# Designing a nanobody against a DUF1858 domain

The target is a DUF1858 domain-containing protein from Acidobacteriota.

Target sequence: MVQIKPEDLVEDVIQKYPQTVKIFMDFDFPCLICGEPVWGTIKENADRSGVTGDKFDKMMEALNKAVENE

Starting nanobody, numbered sequentially rather than by an antibody scheme: QVQLVESGGGPVEAGGSLRLSCAASGRTSSILLFAWFRQAPGKEREFLSVLLWKYGTTSIADSVKGRFTMSRDPAKITVYLQMNGLKPEDTAVYYCAAIIRRYDYEDGRRLLYADWGQGTQVTVSS

In silico complex, binder last:
Amino acid sequence: MVQIKPEDLVEDVIQKYPQTVKIFMDFDFPCLICGEPVWGTIKENADRSGVTGDKFDKMMEALNKAVENE
Amino acid sequence: QVQLVESGGGPVEAGGSLRLSCAASGRTSSILLFAWFRQAPGKEREFLSVLLWKYGTTSIADSVKGRFTMSRDPAKITVYLQMNGLKPEDTAVYYCAAIIRRYDYEDGRRLLYADWGQGTQVTVSS
């Protein structure tokens, strides 16, 4: 069962699954740690940062793999 | 904004241990989580660990699992990185970061920001 979806809020995901912080960083997910504000869904932030297409799909797979035993 | 001050770095022999501290001040009630990173010369910043402040839940990167642990002191609003079995490859500047929550009244959005400490040097001799 998919536990993390593109429509989920980034804030909610990192609070529920703190291990996802590393995954977002590994995919150059925008500015979670660079001082620019982050808001909205995973997809909205990915679109703003250019994490699209195959890269986005791989990021979503990595996120869900990181939490599959939760 | 929060201010973060790292301490506890320094020279250490291979096989040794260090405990890093990161003390937070300022708008600390808005802190969602703390994280530890490190950056060696000529390399990209590497994620090490994260602690969700409210519950104390942690996650640690596989590369240091079993050697490094993260903990907190809620009374001092301080997080720690206990580093055991240190190797020359662990030589780096170690940084603490906090992710803080802000509400934007004009947009009604919940914004996340990162604040960083200035880092503390760890040098592991062989």

Every structure and binding outcome here comes from prediction, and none has been measured.

## The CDRs against the target's helices and loop

Q: In the starting design, our baseline, binder T57 rests on target P18. Binder L112 touches target E11 and V38 and forms a backbone hydrogen bond with V38. What does T57->V/L112->H do?

A: Predicted affinity decreases sharply, and the complex cannot be modelled with confidence. Valine is close to threonine in size, so the polar ring replacing leucine is the likelier culprit, though the two are not tested apart.

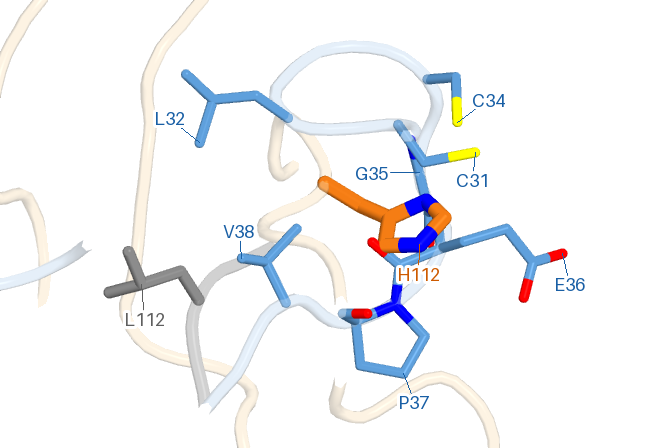
L112->H is overlaid on the baseline pose near target L32, P37 and V38, with the old side chain gray, the new one orange and target residues blue. The close-ups each come from a single predicted structure, whose polar contacts are dashed; some don't hold up in repeat predictions, and the text doesn't count them.

Q: Binder V50 lies against target P18, and binder R101 forms a salt bridge with target E11. How does V50->W/R101->A fare?

A: It is predicted to bind far more weakly, with no reliable binding arrangement. Alanine cannot form the salt bridge, and tryptophan may be too large for valine's place.

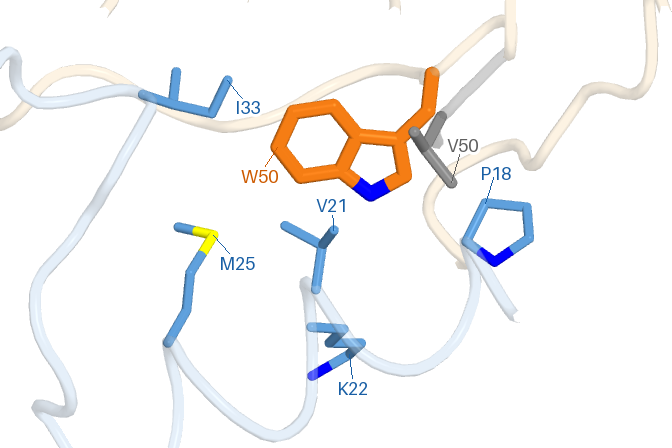
V50->W is shown with target P18, V21, K22 and M25.

Q: Binder L33 grazes target I14 and V21, and binder R109 leans on target W39. What if both change along with V50 and R101, in L33->R/V50->L/R101->V/R109->P?

A: The set is predicted to be very damaging, and the nanobody's placement becomes uncertain. Possible causes include the lost salt bridge, a charge beside hydrophobic residues and a proline constraining CDR3.

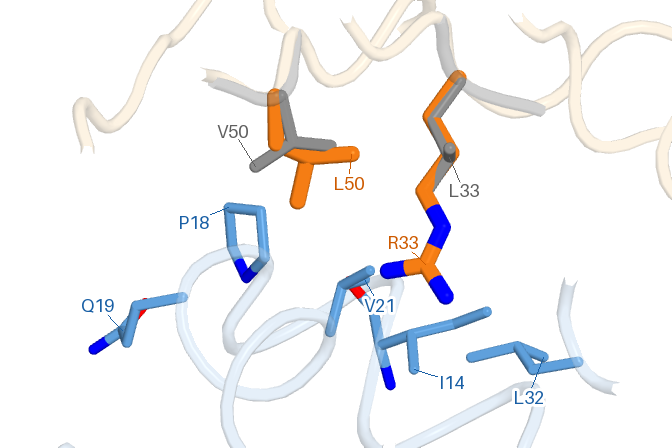
L33->R and V50->L are overlaid on the baseline pose beside target I14, P18 and V21.

Q: Neither I100 nor D107 in the binder's CDR3 touches the target consistently. Does I100->V/D107->E matter?

A: Predicted affinity is essentially unchanged, so the baseline stays. The new residues also stay clear of the target, which probably explains why these conservative swaps are tolerated. Elsewhere, binder L52 and S59 reach target P18, and binder I99 meets target L32.

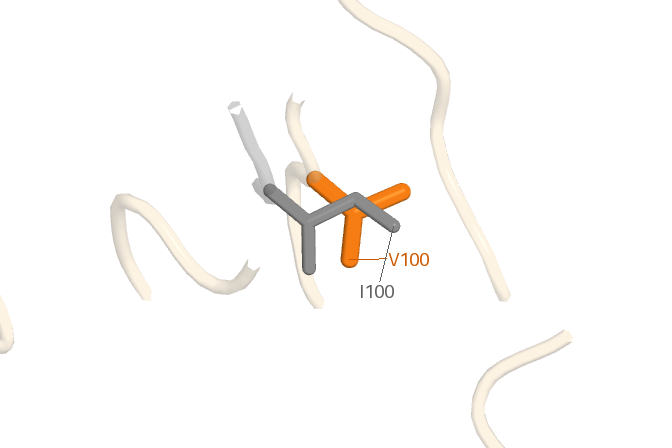
I100->V is shown, with no target residue near enough to draw.

Q: Binder L32 sits against target I14 and Q15, while binder I99 only brushes target L32. What follows from changing both, along with R101 and L112, in L32->G/I99->F/R101->G/L112->F?

A: The design comes out far behind in the prediction and has no dependable docked structure. The glycines remove a hydrophobic contact and the salt bridge, while the phenylalanines may crowd their surroundings.

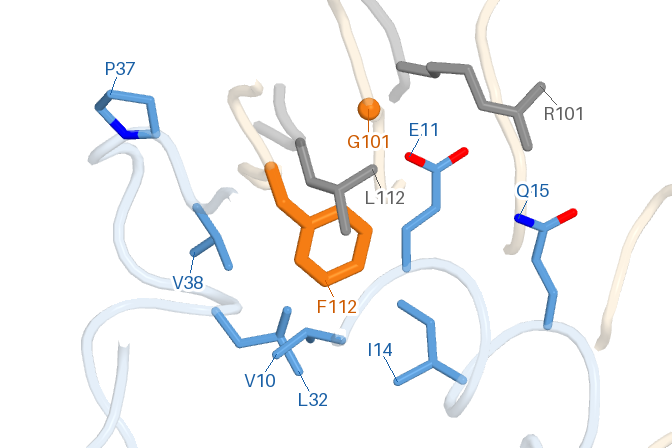
L112->F and R101->G are overlaid on the baseline pose near target E11, I14, Q15 and V38.

Q: Binder Y113 lies on target P37. What happens when it changes together with binder L32, the neighbor of target I14 and Q15, in L32->S/Y113->K?

A: Predicted affinity drops steeply, again without a trustworthy model of the complex. Both mutations replace largely nonpolar surfaces with polar groups, plausibly weakening the packing at two separate sites.

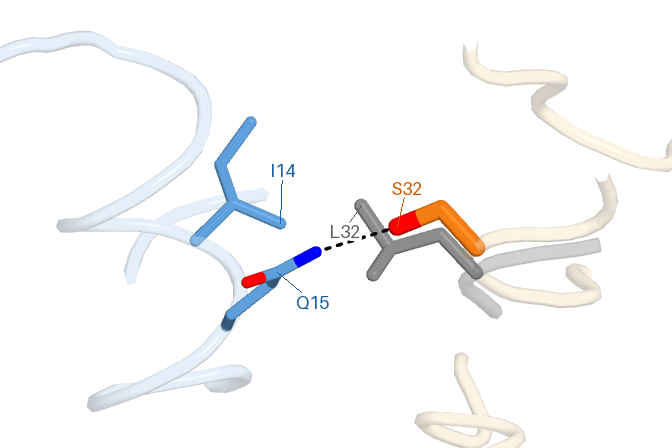
L32->S is shown beside target I14 and Q15.

Q: In CDR2, binder L52 touches target Q15 and binder S59 touches target Q19. What is the effect of L52->R/S59->D?

A: The pair is predicted to bind more weakly. R52 donates a hydrogen bond to the backbone of target Q15, and D59 still meets Q19. Drawing two charged groups partly out of water may cost more than that bond returns.

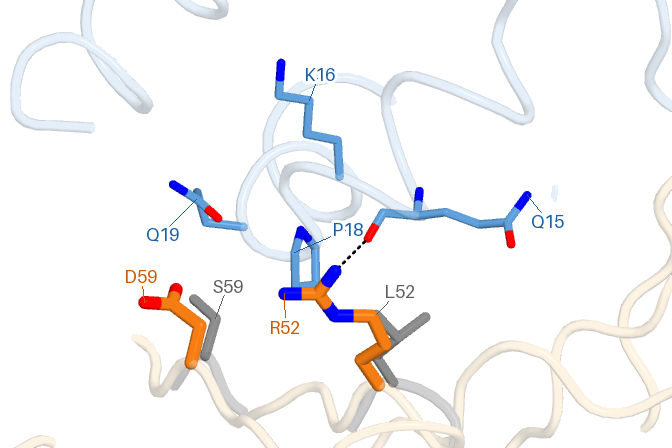
L52->R and S59->D are shown with target Q15, K16, P18 and Q19.

## Target P37 and W39, and the helix around Q15

Q: Binder L32 contacts target I14 and Q15, and binder L111 contacts target P37 and W39. Binder Y55 and D107 have no lasting contacts. How does L32->I/Y55->T/D107->L/L111->V compare?

A: It is predicted to bind more tightly and becomes the baseline, with all four mutations carried forward. Binder L107 now joins V111 against target P37 and W39. Binder I32 keeps only the Q15 contact, and T55 stays off the target. Leucine suits the nonpolar rings of proline and tryptophan better than aspartate does, so the added packing is a plausible but unproven source of the gain.

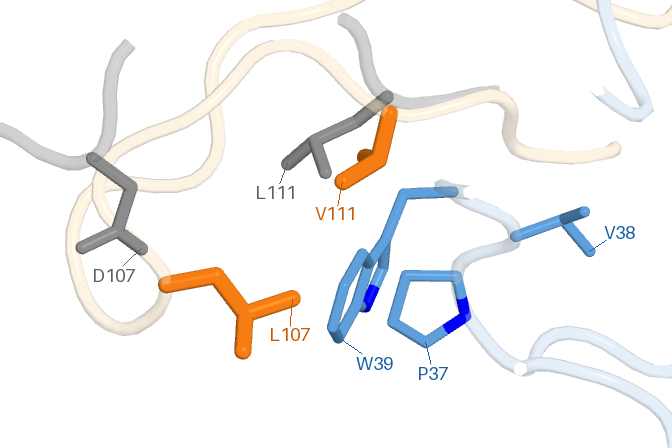
L111->V and D107->L are shown against target P37, V38 and W39.

Q: Binder I32 now touches target Q15, I99 skims target L32, L107 covers target P37 and W39, and L112 meets target E11 while bonding to the V38 backbone. What about I32->H/I99->Y/L107->I/L112->V?

A: Predicted affinity decreases greatly. Yet binder H32, I107 and V112 keep their predecessors' contacts, Y99 packs against target L32 and hydrogen-bonds to its backbone, and binder R109 gains a salt bridge with target E44. The contacts do not explain the loss.

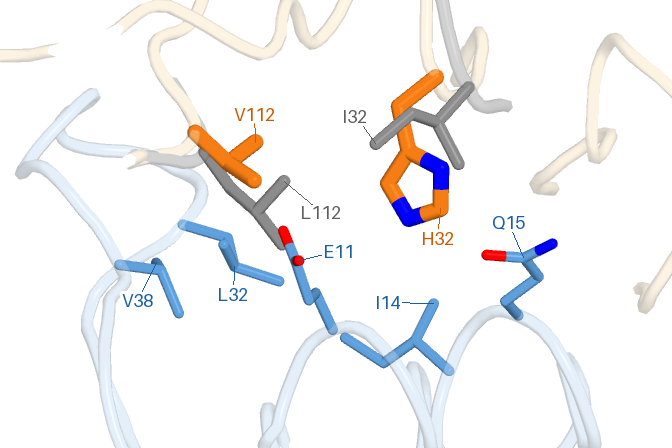
L112->V and I32->H are shown with target E11, I14, Q15 and V38.

Q: Binder L33 rests on target I14 and S59 on target Q19. Binder D104 lightly touches target P37, as A114 does target L32 and I33. Where does L33->F/S59->Q/D104->W/A114->W land?

A: It lands far behind in the prediction. Binder F33 spreads over target I14, Q15 and P18, Q59 keeps Q19, W104 meets P37, and W114 reaches V21 and L32. However, binder L52 loses target Q15, L107 loses P37, and W116 loses its hydrogen bond to the backbone of target I33. Three larger aromatic side chains may be pushing the established fit apart.

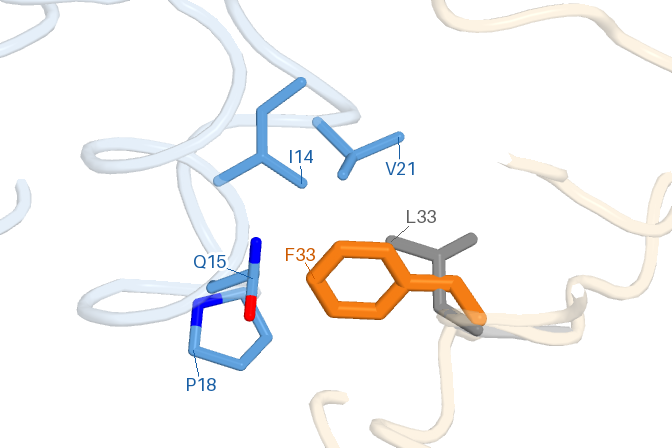
L33->F is shown among target I14, Q15, P18 and V21.

Q: What if only the binder residues facing target I14 and Q19 change, as L33->F/S59->V?

A: This is predicted to be damaging, though less severely. Binder F33 again spans target I14, Q15 and P18, and V59 touches P18 as well as Q19. Both designs with F33 lose despite its extra contacts, hinting that the ring fits poorly, but both also change position 59.

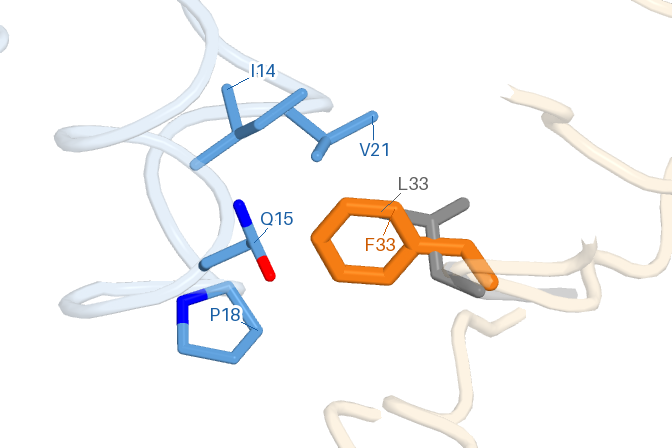
L33->F is shown beside target I14, Q15, P18 and V21.

Q: Binder L52 lies across target Q15 and P18, while binder T57 hardly reaches P18. What does L52->N/T57->V bring?

A: Predicted affinity increases, and both mutations enter the baseline. N52 hydrogen-bonds to the backbone of target Q15, while binder V57 and S59 both settle against P18. Arginine also bonded to that backbone, but asparagine does so with a short, neutral side chain, and valine offers the proline a nonpolar partner. Either may contribute. The result also strengthens the suspicion that H112 caused the loss when V57 first appeared.

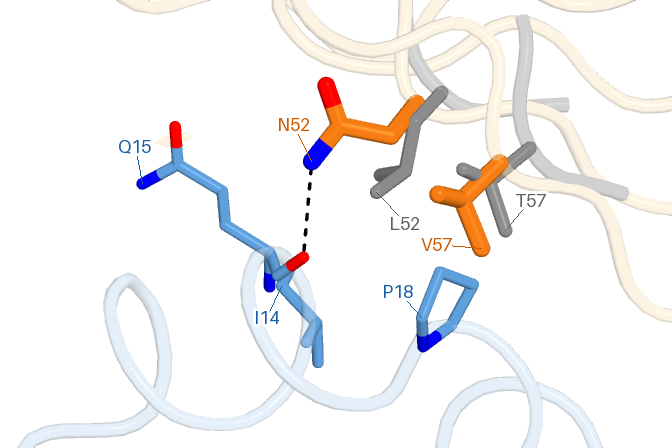
L52->N and T57->V are shown with target I14, Q15 and P18.

## CDR3 along target G35 to W39, and CDR2 at Q19

Q: Binder Y105 has no regular target contact, and binder Y113 rests on target P37. How does Y105->E/Y113->E turn out?

A: It is predicted to be tolerated, with no clear gain, and is not kept. E105 stays off the target, E113 only brushes target G35 and P37, and binder R101 gains a hydrogen bond to target Q15. Tyrosine at 113 appears dispensable, which points toward L32->S as the larger problem in the earlier L32->S/Y113->K.

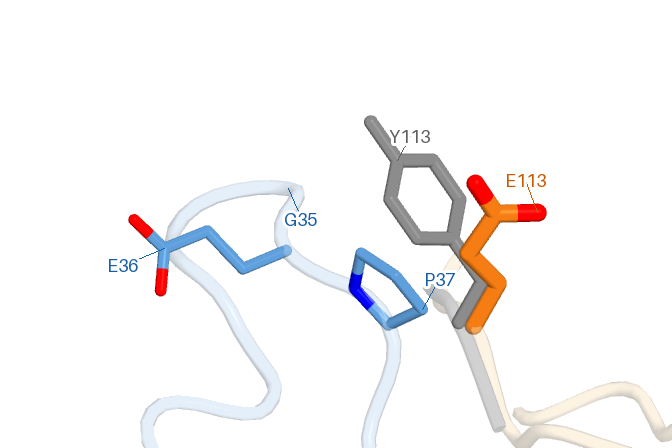
Y113->E is shown near target G35, E36 and P37.

Q: Binder S59 touches target P18 and Q19, and binder L112 touches target E11 and bonds to the V38 backbone. Does S59->E/L112->V shift the balance?

A: The design comes out level in the prediction, leaving the baseline in place. E59 keeps only Q19, while V112 preserves the backbone bond and touches both E11 and V38. A compact hydrophobic residue seems sufficient here, so the earlier loss involving V112 more likely arose from its companion mutations.

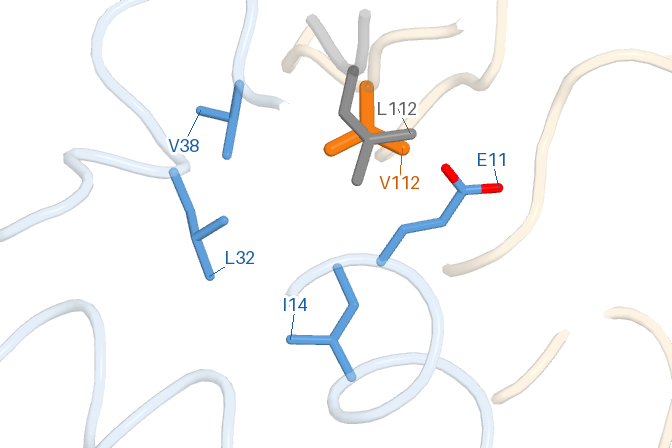
L112->V is shown with target E11, I14, L32 and V38.

Q: Binder V111 covers target P37 and W39, and binder Y113 also meets P37. What comes of V111->L/Y113->S?

A: Predicted affinity holds about steady, and neither mutation is retained. L111 makes the same contacts as valine, while S113 leaves P37 and just grazes target L32. Leucine and valine look interchangeable at 111, which favors D107->L over L111->V as the explanation for their shared gain.

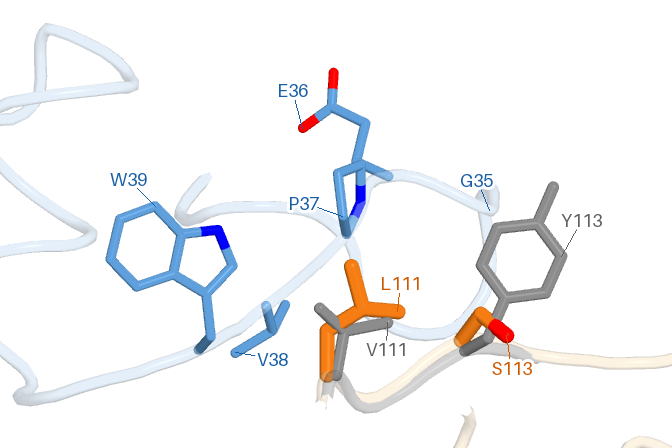
V111->L and Y113->S are shown along target G35 to W39.

Q: Binder I32 contacts target Q15, and binder L112 sits by target E11 and V38. What is the result of I32->F/L112->R?

A: The design is predicted to bind much more weakly, and no convincing complex emerges. Arginine might seem a partner for target E11, but the site also includes nonpolar V38 and may not accept a long, charged chain. The ring at binder position 32 could be at fault too.

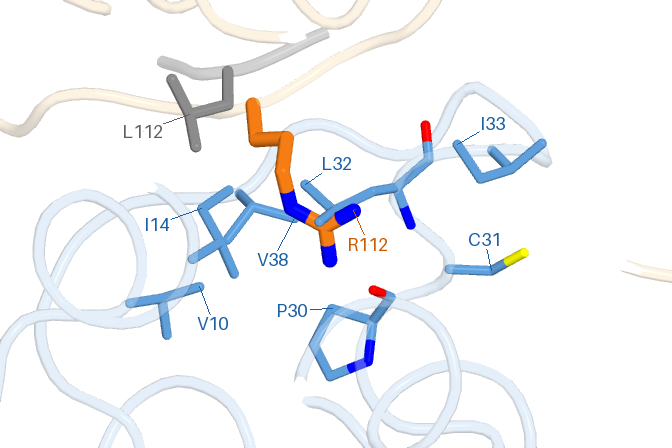
L112->R is overlaid on the baseline pose near target I14, L32, I33 and V38.

Q: With binder S59 on target P18 and Q19, and binder V111 on target P37 and W39, how does S59->M/V111->Y do?

A: It falls behind in the prediction. M59 keeps only Q19, Y111 loses W39, and binder L107 and Y113 both lose P37. A new salt bridge from binder R110 to target E11 and a hydrogen bond from binder R101 to target Q15 do not make up the difference. The tyrosine probably disturbs a cluster that smaller aliphatic residues fit.

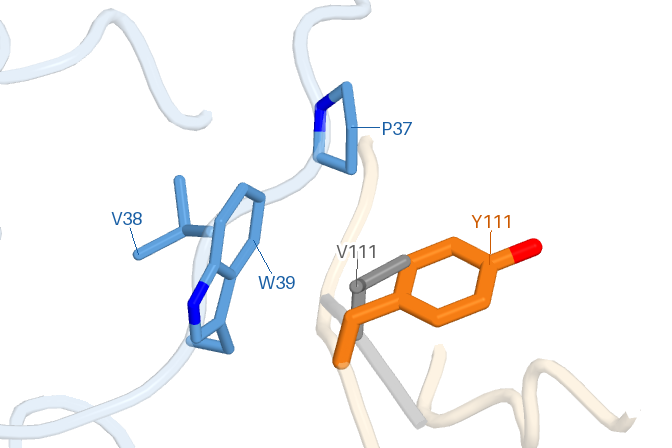
V111->Y is shown beside target P37, V38 and W39.

Q: Binder S59 faces target P18 and Q19, and binder L112 faces target E11 and V38. What does S59->H/L112->H do?

A: Predicted affinity decreases. H112 keeps the backbone pairing and adds hydrogen bonds to target E11 and the V38 backbone, but H59 loses P18 and binder L107 loses P37. As with the earlier histidine at 112, polar bonds may be a poor trade for hydrophobic packing, though H59 could share the blame.

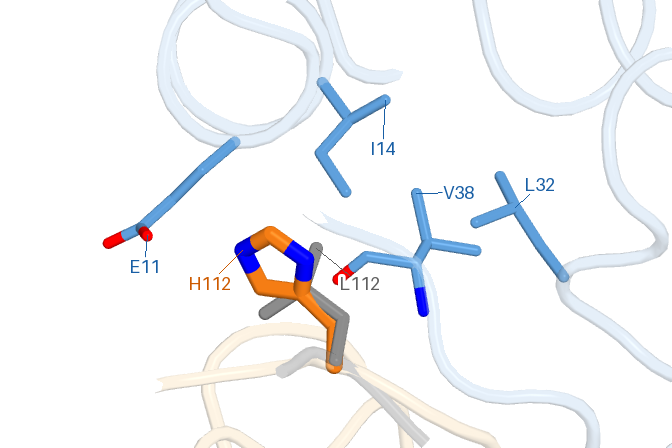
L112->H is shown with target E11, I14, L32 and V38.

Q: Binder Y113 rests on target P37, and binder A114 on target I33. What is the effect of Y113->W/A114->S?

A: The pair is predicted to be advantageous, and both mutations are kept. W113 extends across target G35, E36 and P37, while S114 lightly touches target L32 through G35. Binder R101 gains the hydrogen bond to target Q15 and L112 packs against V38, though S59 loses P18. Shrinking residue 113 changed little, but the broad indole may add useful coverage of the loop. Its share cannot be separated from the serine's.

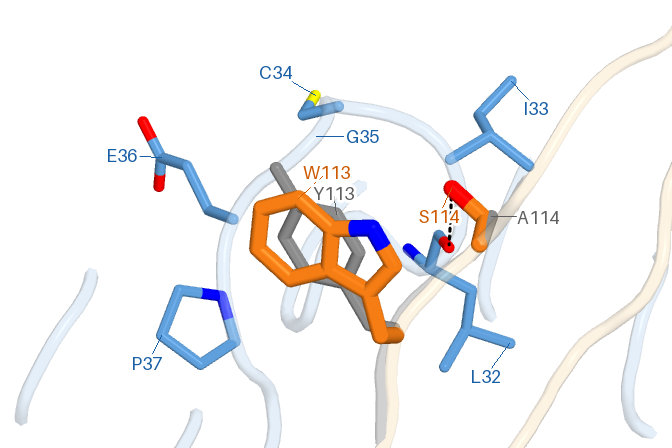
Y113->W and A114->S are shown along target L32 to P37.

## What this target wants from a binder

The best design carries L32->I/L52->N/Y55->T/T57->V/D107->L/L111->V/Y113->W/A114->S. It is predicted to bind far more tightly than the starting nanobody, with a confidently modelled interface.

Final sequence: QVQLVESGGGPVEAGGSLRLSCAASGRTSSIILFAWFRQAPGKEREFLSVLNWKTGVTSIADSVKGRFTMSRDPAKITVYLQMNGLKPEDTAVYYCAAIIRRYDYELGRRVLWSDWGQGTQVTVSS

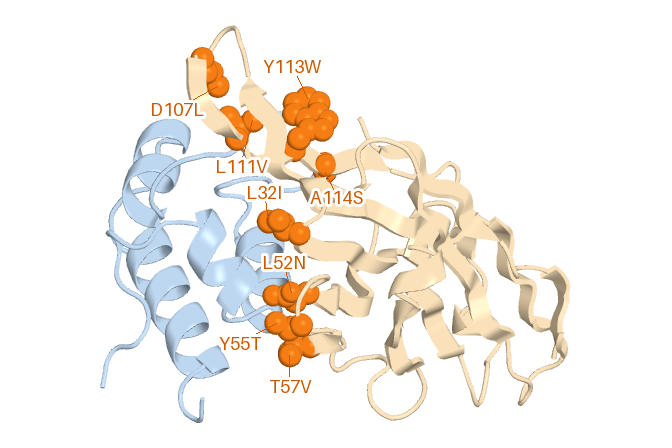
The whole final complex shows the target in pale blue and the binder in pale orange, with side chains that differ from the start as orange spheres.

Along the target's loop, the predictions favor hydrophobic coverage from CDR3. Binder L107 and a valine or leucine at 111 meet target P37 and W39, with binder R109 also against W39. Binder position 112 suits leucine or valine, its backbone paired with target V38. Tryptophan at 113, alongside a small residue at 114, covers target G35 to P37.

Along the target's helices, they favor modest aliphatic side chains at binder positions 32, 33, 50 and 57, facing target I14, Q15, P18 and V21. Binder N52 bonds to the target's Q15 backbone, and R101 pairs with target E11. No design replacing binder S59 improves on its baseline. Binder framework residues F37, F47 and W116 cover target K22, M25 and I33, but are never varied.

The predictions disfavor designs that remove binder R101, put tiny, polar or aromatic residues at 32, place rings or arginine at 112, or add bulk at 33, 50, 99, 111 or 114. These warnings all rest on combined mutations, so individual blame is uncertain. Extra hydrogen bonds and salt bridges also appear in several designs predicted to bind more weakly, which suggests that preserving the existing packing should come first.